The binder covers a mostly helical surface of an antitoxin VbhA domain-containing protein from Hymenobacter, where aromatic and aliphatic side chains lie among polar and charged ones. The binder is a 120-residue nanobody (VHH).

Target sequence: MPYSSFLTPPAGLSPEQHQQWTRRQYVAECAIDFLAAKDQSLNDSVLAHLQDYVSGEASLGQAIGRLVDYFARESGAGHQPLAS

Starting binder: EVQLVESGGGLVQPGGSLTLSCAASGFTDDIVVMAWYRQAPGKKRELVAGVLGDRYTLYMDSVKGRFTISRDNAKNSVYLQMNSLRAEDTAVYYCAANVVTPSGSRRDYWGQGTLVTVSS

Computed backbone of the complex, before any changes:
């Protein structure tokens, strides 16, 4: 399946590293499907936070925390995301 | 290997409250979404509430302000606190988990369901 929302894995990854990148990408895509169910905007900022997880630069919990903070700021005209 | 076991359903009067529980076992880690769905007779199964990771929650519009989903990662459990119950909340409630396997496949797991009946 094409994964046009995320960067392709860099050259030179070991087979294990490539498998982990692909697995994290599937996790990120599952997150996208969940966010899309409530019409959350999938813009460059949302995708960048998920890309950090796919690339292994952030844990899933860190990426989600950054998404929560991002959505709180985007709705800053008095709205807040639902509490976790 | 993987099991989801719901509990907490029952008969309750309108305006009442119930807490649904779902215990997940056999998971290693990385349950991406845990959610509650419901299916009323003659209707499609619909998402009621879900948790992405450990804290981003979504609710269907008709339950916002009345239902609260929470997840306890230490126990691999998810809960649905249902308040101000209405007749239209009558349904079989299913716990679901969306998982990505170590080999990179997406899997959906479902519990057997727990019946919630709201009737005077």

All complexes are modeled, and all binding outcomes are predictions rather than measurements. Numbering runs sequentially along each chain and follows no antibody scheme. Each design adds swaps to the reference, the best binder so far.

At the start, binder V32 in CDR1 rests against target V27 and C30. In CDR2, L52 meets target A31, F34 and I64, and Y56 meets L35, V68 and F71. In CDR3, R106 forms a salt bridge with target D33.

The first design carries L58Q, in CDR2. Predicted affinity improves, and it becomes the reference. Glutamine touches target F34 and K38, as leucine does, so the contacts leave the gain unexplained, though an amide may be a better neighbor for the charged lysine.

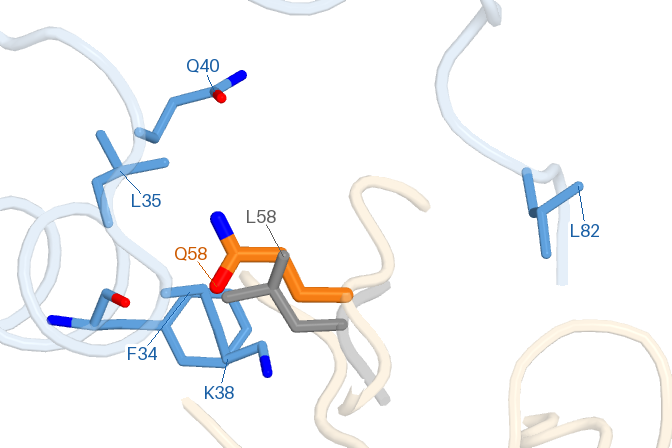
L58Q, with the old side chain in gray, the new one in orange, and target residues including F34 and K38 in blue. Dashes in these pictures mark polar contacts in a single prediction; the text goes by what most predictions agree on, which may be fewer bonds.

The G53K/Y56K variant, also in CDR2, is predicted to be a far weaker binder than the reference. Binder G53 originally grazes target I64, while Y56 lies against F34, L35, V68 and F71 and hydrogen-bonds to Q40. The variant cannot be placed reliably. A charge in that nonpolar patch is plausibly costly, but either lysine could be responsible.

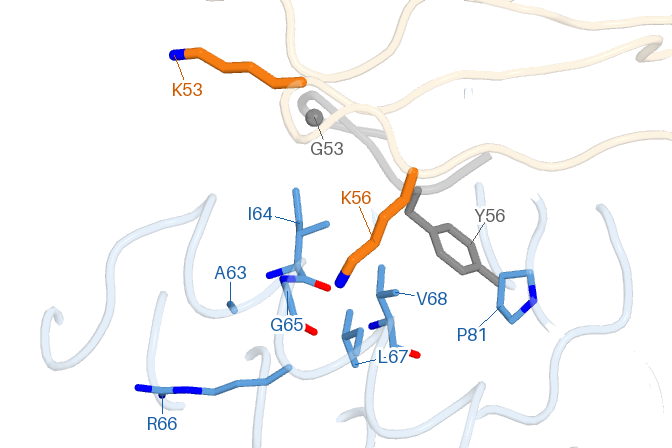
G53K/Y56K laid onto the earlier pose, near target I64, L67 and V68.

With T57I/Q58P, the nanobody is expected to bind far less tightly. Binder T57 has no stable target contact to lose, whereas Q58 touches target F34 and K38. The variant's placement is uncertain. Proline may distort the CDR2 backbone, though its effect is not isolated.

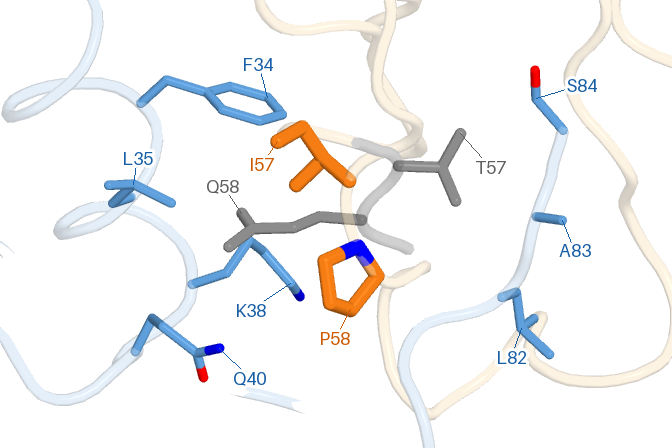
T57I/Q58P laid onto the earlier pose, near target F34, L35 and K38.

Next is V32Y, in CDR1. Computed affinity worsens. Tyrosine keeps valine's partners, target V27 and C30, but its ring may fit less comfortably against the helix. Binder framework residue K64 also comes near the like charge of target K38.

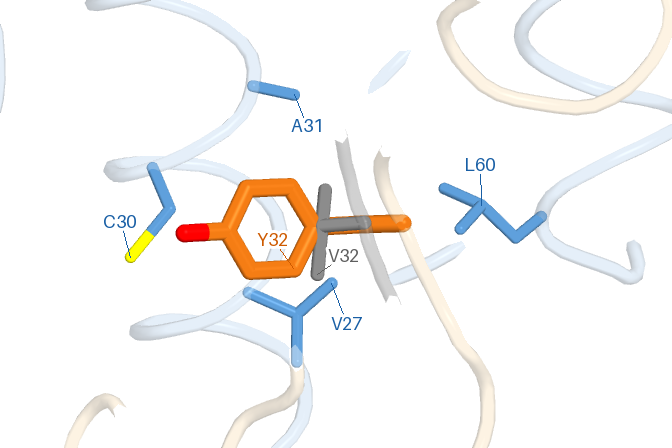
V32Y beside target V27, C30 and A31.

The Q58Y variant is modeled as a weaker binder than the reference. Tyrosine retains glutamine's contact with target K38 but loses F34, and binder N98 separates from target C30. The bulky ring seems to fit less well than a slender, flexible chain.

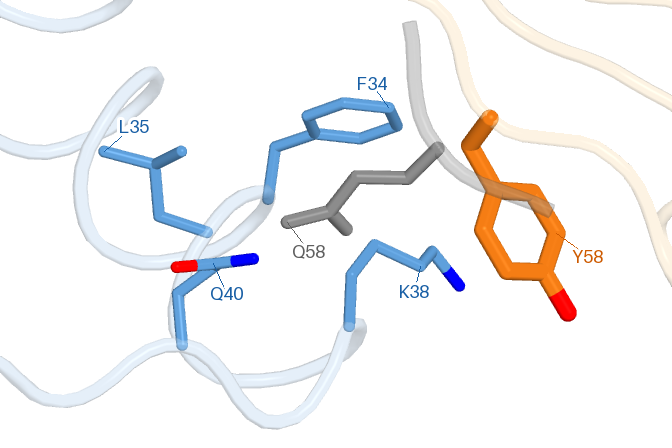
Q58Y beside target F34, L35, K38 and Q40.

The Y56F/Q58L design is predicted to bind about as tightly as the reference, which stays unchanged. Without the hydroxyl, binder residue 56 loses its hydrogen bond to target Q40. It also trades F34 for L67 while keeping L35, V68 and F71. Binder L58 touches target F34, K38 and Q40. Since leucine is the less favored residue in the first comparison, phenylalanine may be compensating, which suggests that the hydroxyl is dispensable.

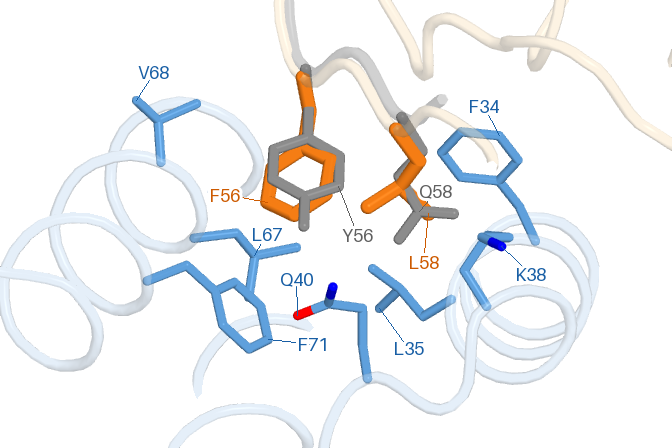
Y56F/Q58L among target F34, K38, Q40, L67, V68 and F71.

Another CDR2 design carries G53R/R55Y. Predicted affinity is about the same, and neither swap is kept. Arginine at 53 reaches target L60, where glycine only brushes I64. Tyrosine at 55 lies against target L60, G61 and I64, replacing a hydrogen bond to the G61 backbone and a contact with V68. Elsewhere, binder D61 gains a salt bridge with target K38, while binder V100 loses its backbone hydrogen bond to target R23. Such gains and losses may cancel.

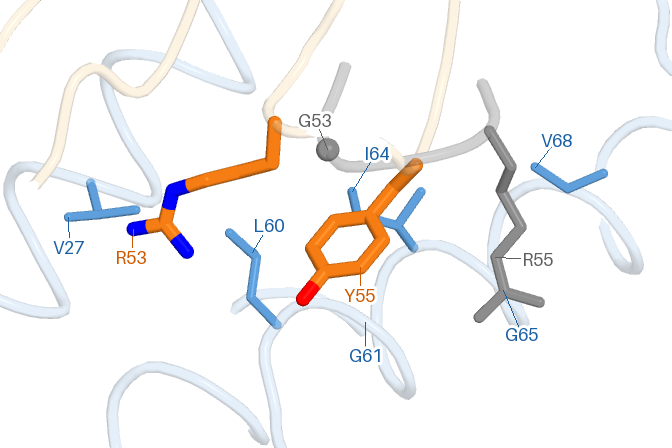
G53R/R55Y beside target L60, G61, I64 and V68.

The Y56M/R106F variant is computed to be a far weaker binder. It has no dependable pose, so only the original contacts offer clues. The swaps remove the ring facing target V68 and F71, along with the arginine that lies across target Y26 and C30 and pairs with D33. Phenylalanine cannot form that salt bridge, but the cost cannot be assigned to one swap.

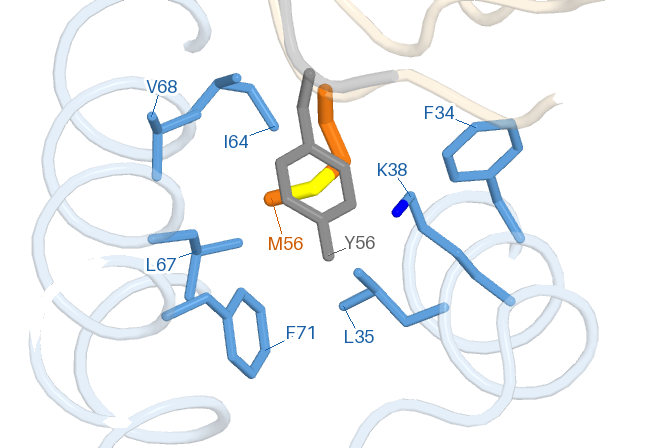
Y56M near target F34, L35, L67, V68 and F71.

With V32T, the nanobody is predicted to bind far less tightly. Threonine is about the size of valine, yet it only skims target V27 and C30, against which valine sits closely. Exchanging a methyl for a hydroxyl probably puts a polar group where it is poorly satisfied. Together with V32Y, this suggests that the position needs both compactness and nonpolar character.

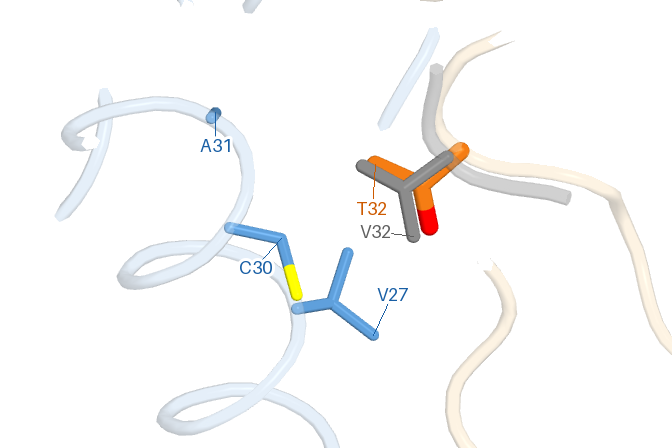
V32T beside target V27, C30 and A31.

The next swap is G104P, in CDR3. Modeled affinity improves, and proline joins Q58 in the reference. Glycine makes only glancing contact with target R23 and Y26, whereas the proline ring nestles against T22, R23 and Y26. The backbone of binder S103 gains a hydrogen bond to target Q19, and binder D61 pairs with target K38. Proline likely helps by adding contact surface, and may also hold the loop in a suitable shape.

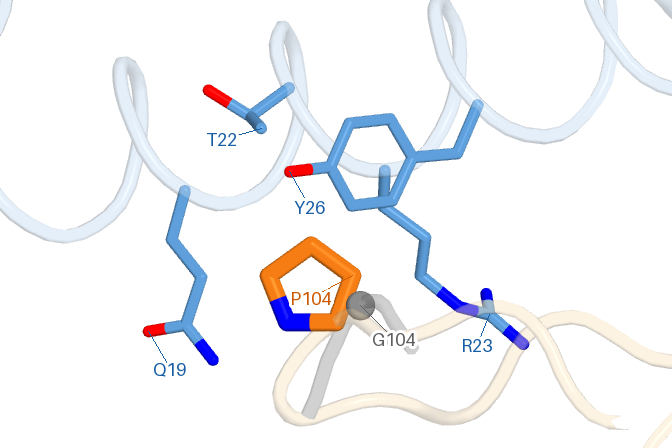
G104P beside target Q19, T22, R23 and Y26.

The G50Y variant, in CDR2, is expected to be a weaker binder than this reference. Glycine scarcely reaches target F34, while tyrosine presses against it and hydrogen-bonds to its backbone. However, the nanobody shifts: its V32 exchanges target V27 and C30 for A31, and its L52 loses target F34. The added contacts apparently do not repay that displacement.

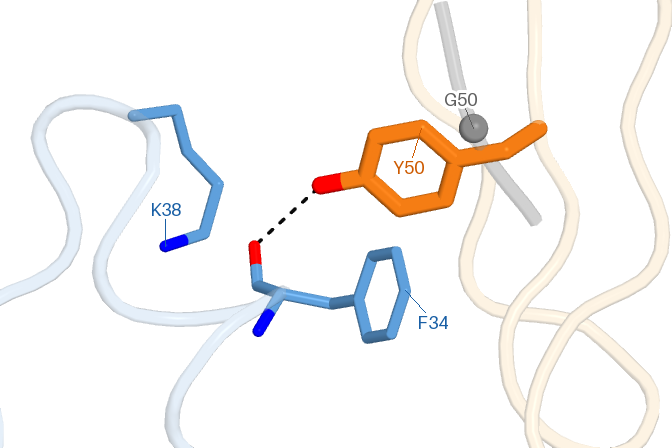
G50Y beside target F34 and K38.

The CDR3 design V100M/R106Y is predicted to bind far less tightly. Binder V100 touches target Y26 and V27 and hydrogen-bonds through its backbone to R23; methionine instead meets Y26 and C30. Tyrosine at 106 loses the salt bridge to target D33 and finds no lasting partner. The pose moves, and the loop's hydrogen bonds to target Q19 disappear. Both designs that replace R106 fare badly, which suggests that it matters, although neither isolates it.

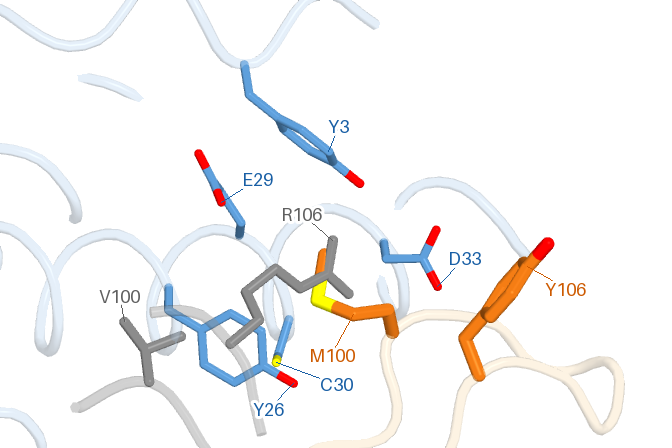
V100M/R106Y near target Y26, C30 and D33, with the old binder laid onto the new pose.

Y56L/P102G changes CDR2 and CDR3 together. Predicted affinity improves, and both swaps enter the reference. Tyrosine, by now without its bond to target Q40, contacts F34, L35, V68 and F71; leucine settles against L67, V68 and F71. Binder Q58 picks up target L35, while binder R55 loses target V68. Glycine at 102 keeps proline's backbone hydrogen bond to target Q19. Leucine plausibly suits the nonpolar patch, but freedom in the loop could also contribute.

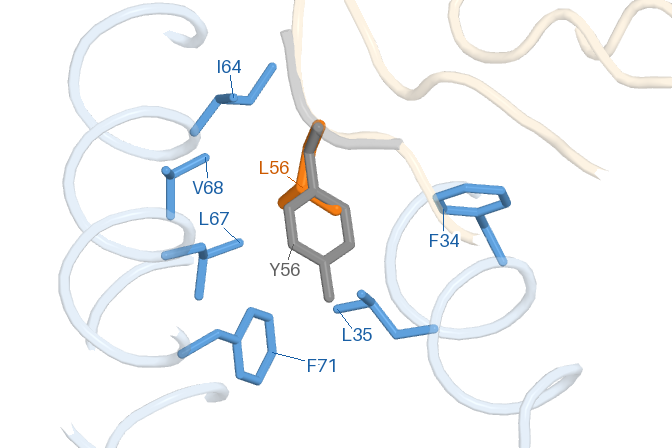
Y56L among target F34, L35, L67, V68 and F71.

The L56N variant is modeled as a far weaker binder. Asparagine loses target L67, V68 and F71 and touches only I64. Because it resembles leucine in size, this single swap points to hydrophobic character as the main requirement at binder position 56.

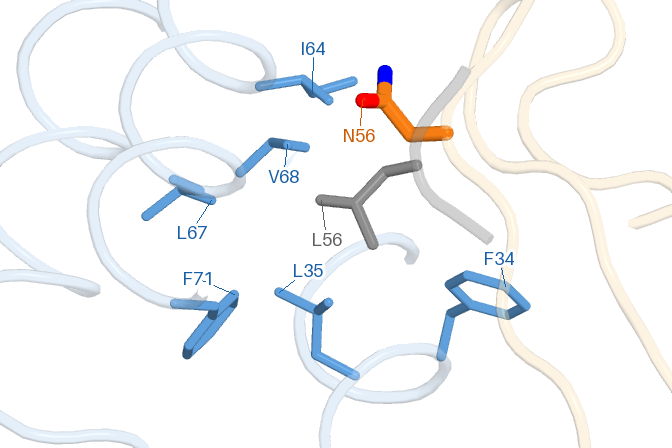
L56N near target I64, L67, V68 and F71.

With T101K/S103A in CDR3, the nanobody is expected to bind less tightly. Binder T101 lightly touches target R23, whereas K101 makes a backbone hydrogen bond to target D33. Alanine at 103 loses the bond to target Q19. The pose shifts, giving binder D29 a salt bridge with target R23 but parting binder L56 from target L67. The lost Q19 bond involves the binder's backbone, so loop movement is a likelier cause than the missing serine hydroxyl itself.

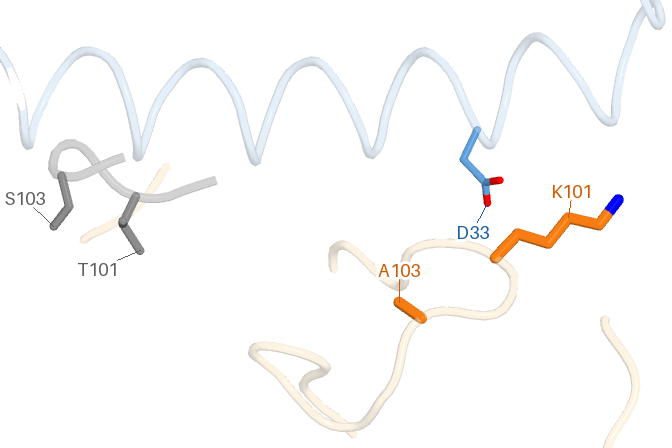
T101K/S103A near target D33, with the old binder laid onto the new pose.

G50D changes CDR2. Computed affinity worsens sharply. Aspartate makes fuller contact with target F34 than glycine does, but the nanobody moves, and binder L56 and Q58 lose target L67 and L35, respectively. As with tyrosine, there seems to be little room for a side chain, and a charge against an aromatic ring may add to the penalty.

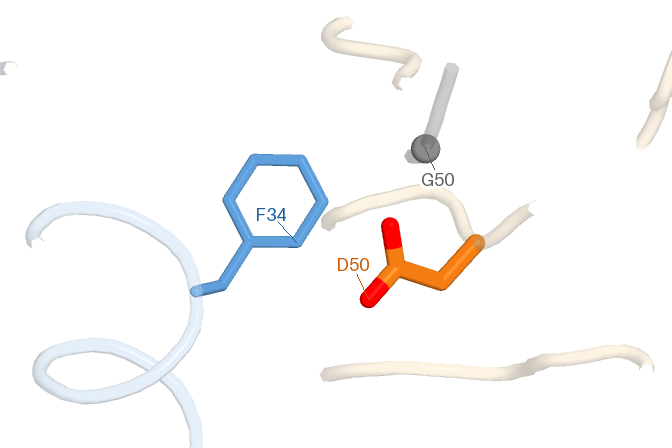
G50D beside target F34.

The best design overall is Y56L/L58Q/P102G/G104P. Its interface is modeled with confidence, and it is predicted to bind far better than the start.

Final binder: EVQLVESGGGLVQPGGSLTLSCAASGFTDDIVVMAWYRQAPGKKRELVAGVLGDRLTQYMDSVKGRFTISRDNAKNSVYLQMNSLRAEDTAVYYCAANVVTGSPSRRDYWGQGTLVTVSS

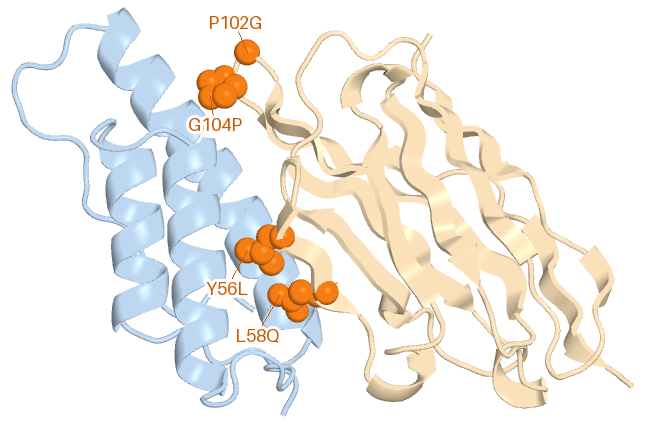
The whole final complex, with the target in pale blue, the binder in pale orange, and side chains that differ from the start as orange spheres.

The predictions favor a binder that meets this target's nonpolar helical surface with well-fitted hydrophobic side chains. These are compact valine at 32 against target V27 and C30, binder V33 and L52 around target F34, and a residue such as leucine at 56 against target L67, V68 and F71. Beside target K38, glutamine is the preferred residue among those tried at 58. In CDR3, they favor proline at 104 against target T22, R23 and Y26, and a backbone at 102 and 103 that reaches target Q19. Paired swaps also support keeping V100 and the salt bridge from binder R106 to target D33. The predictions disfavor small polar side chains at 32 or 56, tyrosine at 32 or 58, and added bulk or charge at glycine 50, where new contacts come with a displaced interface.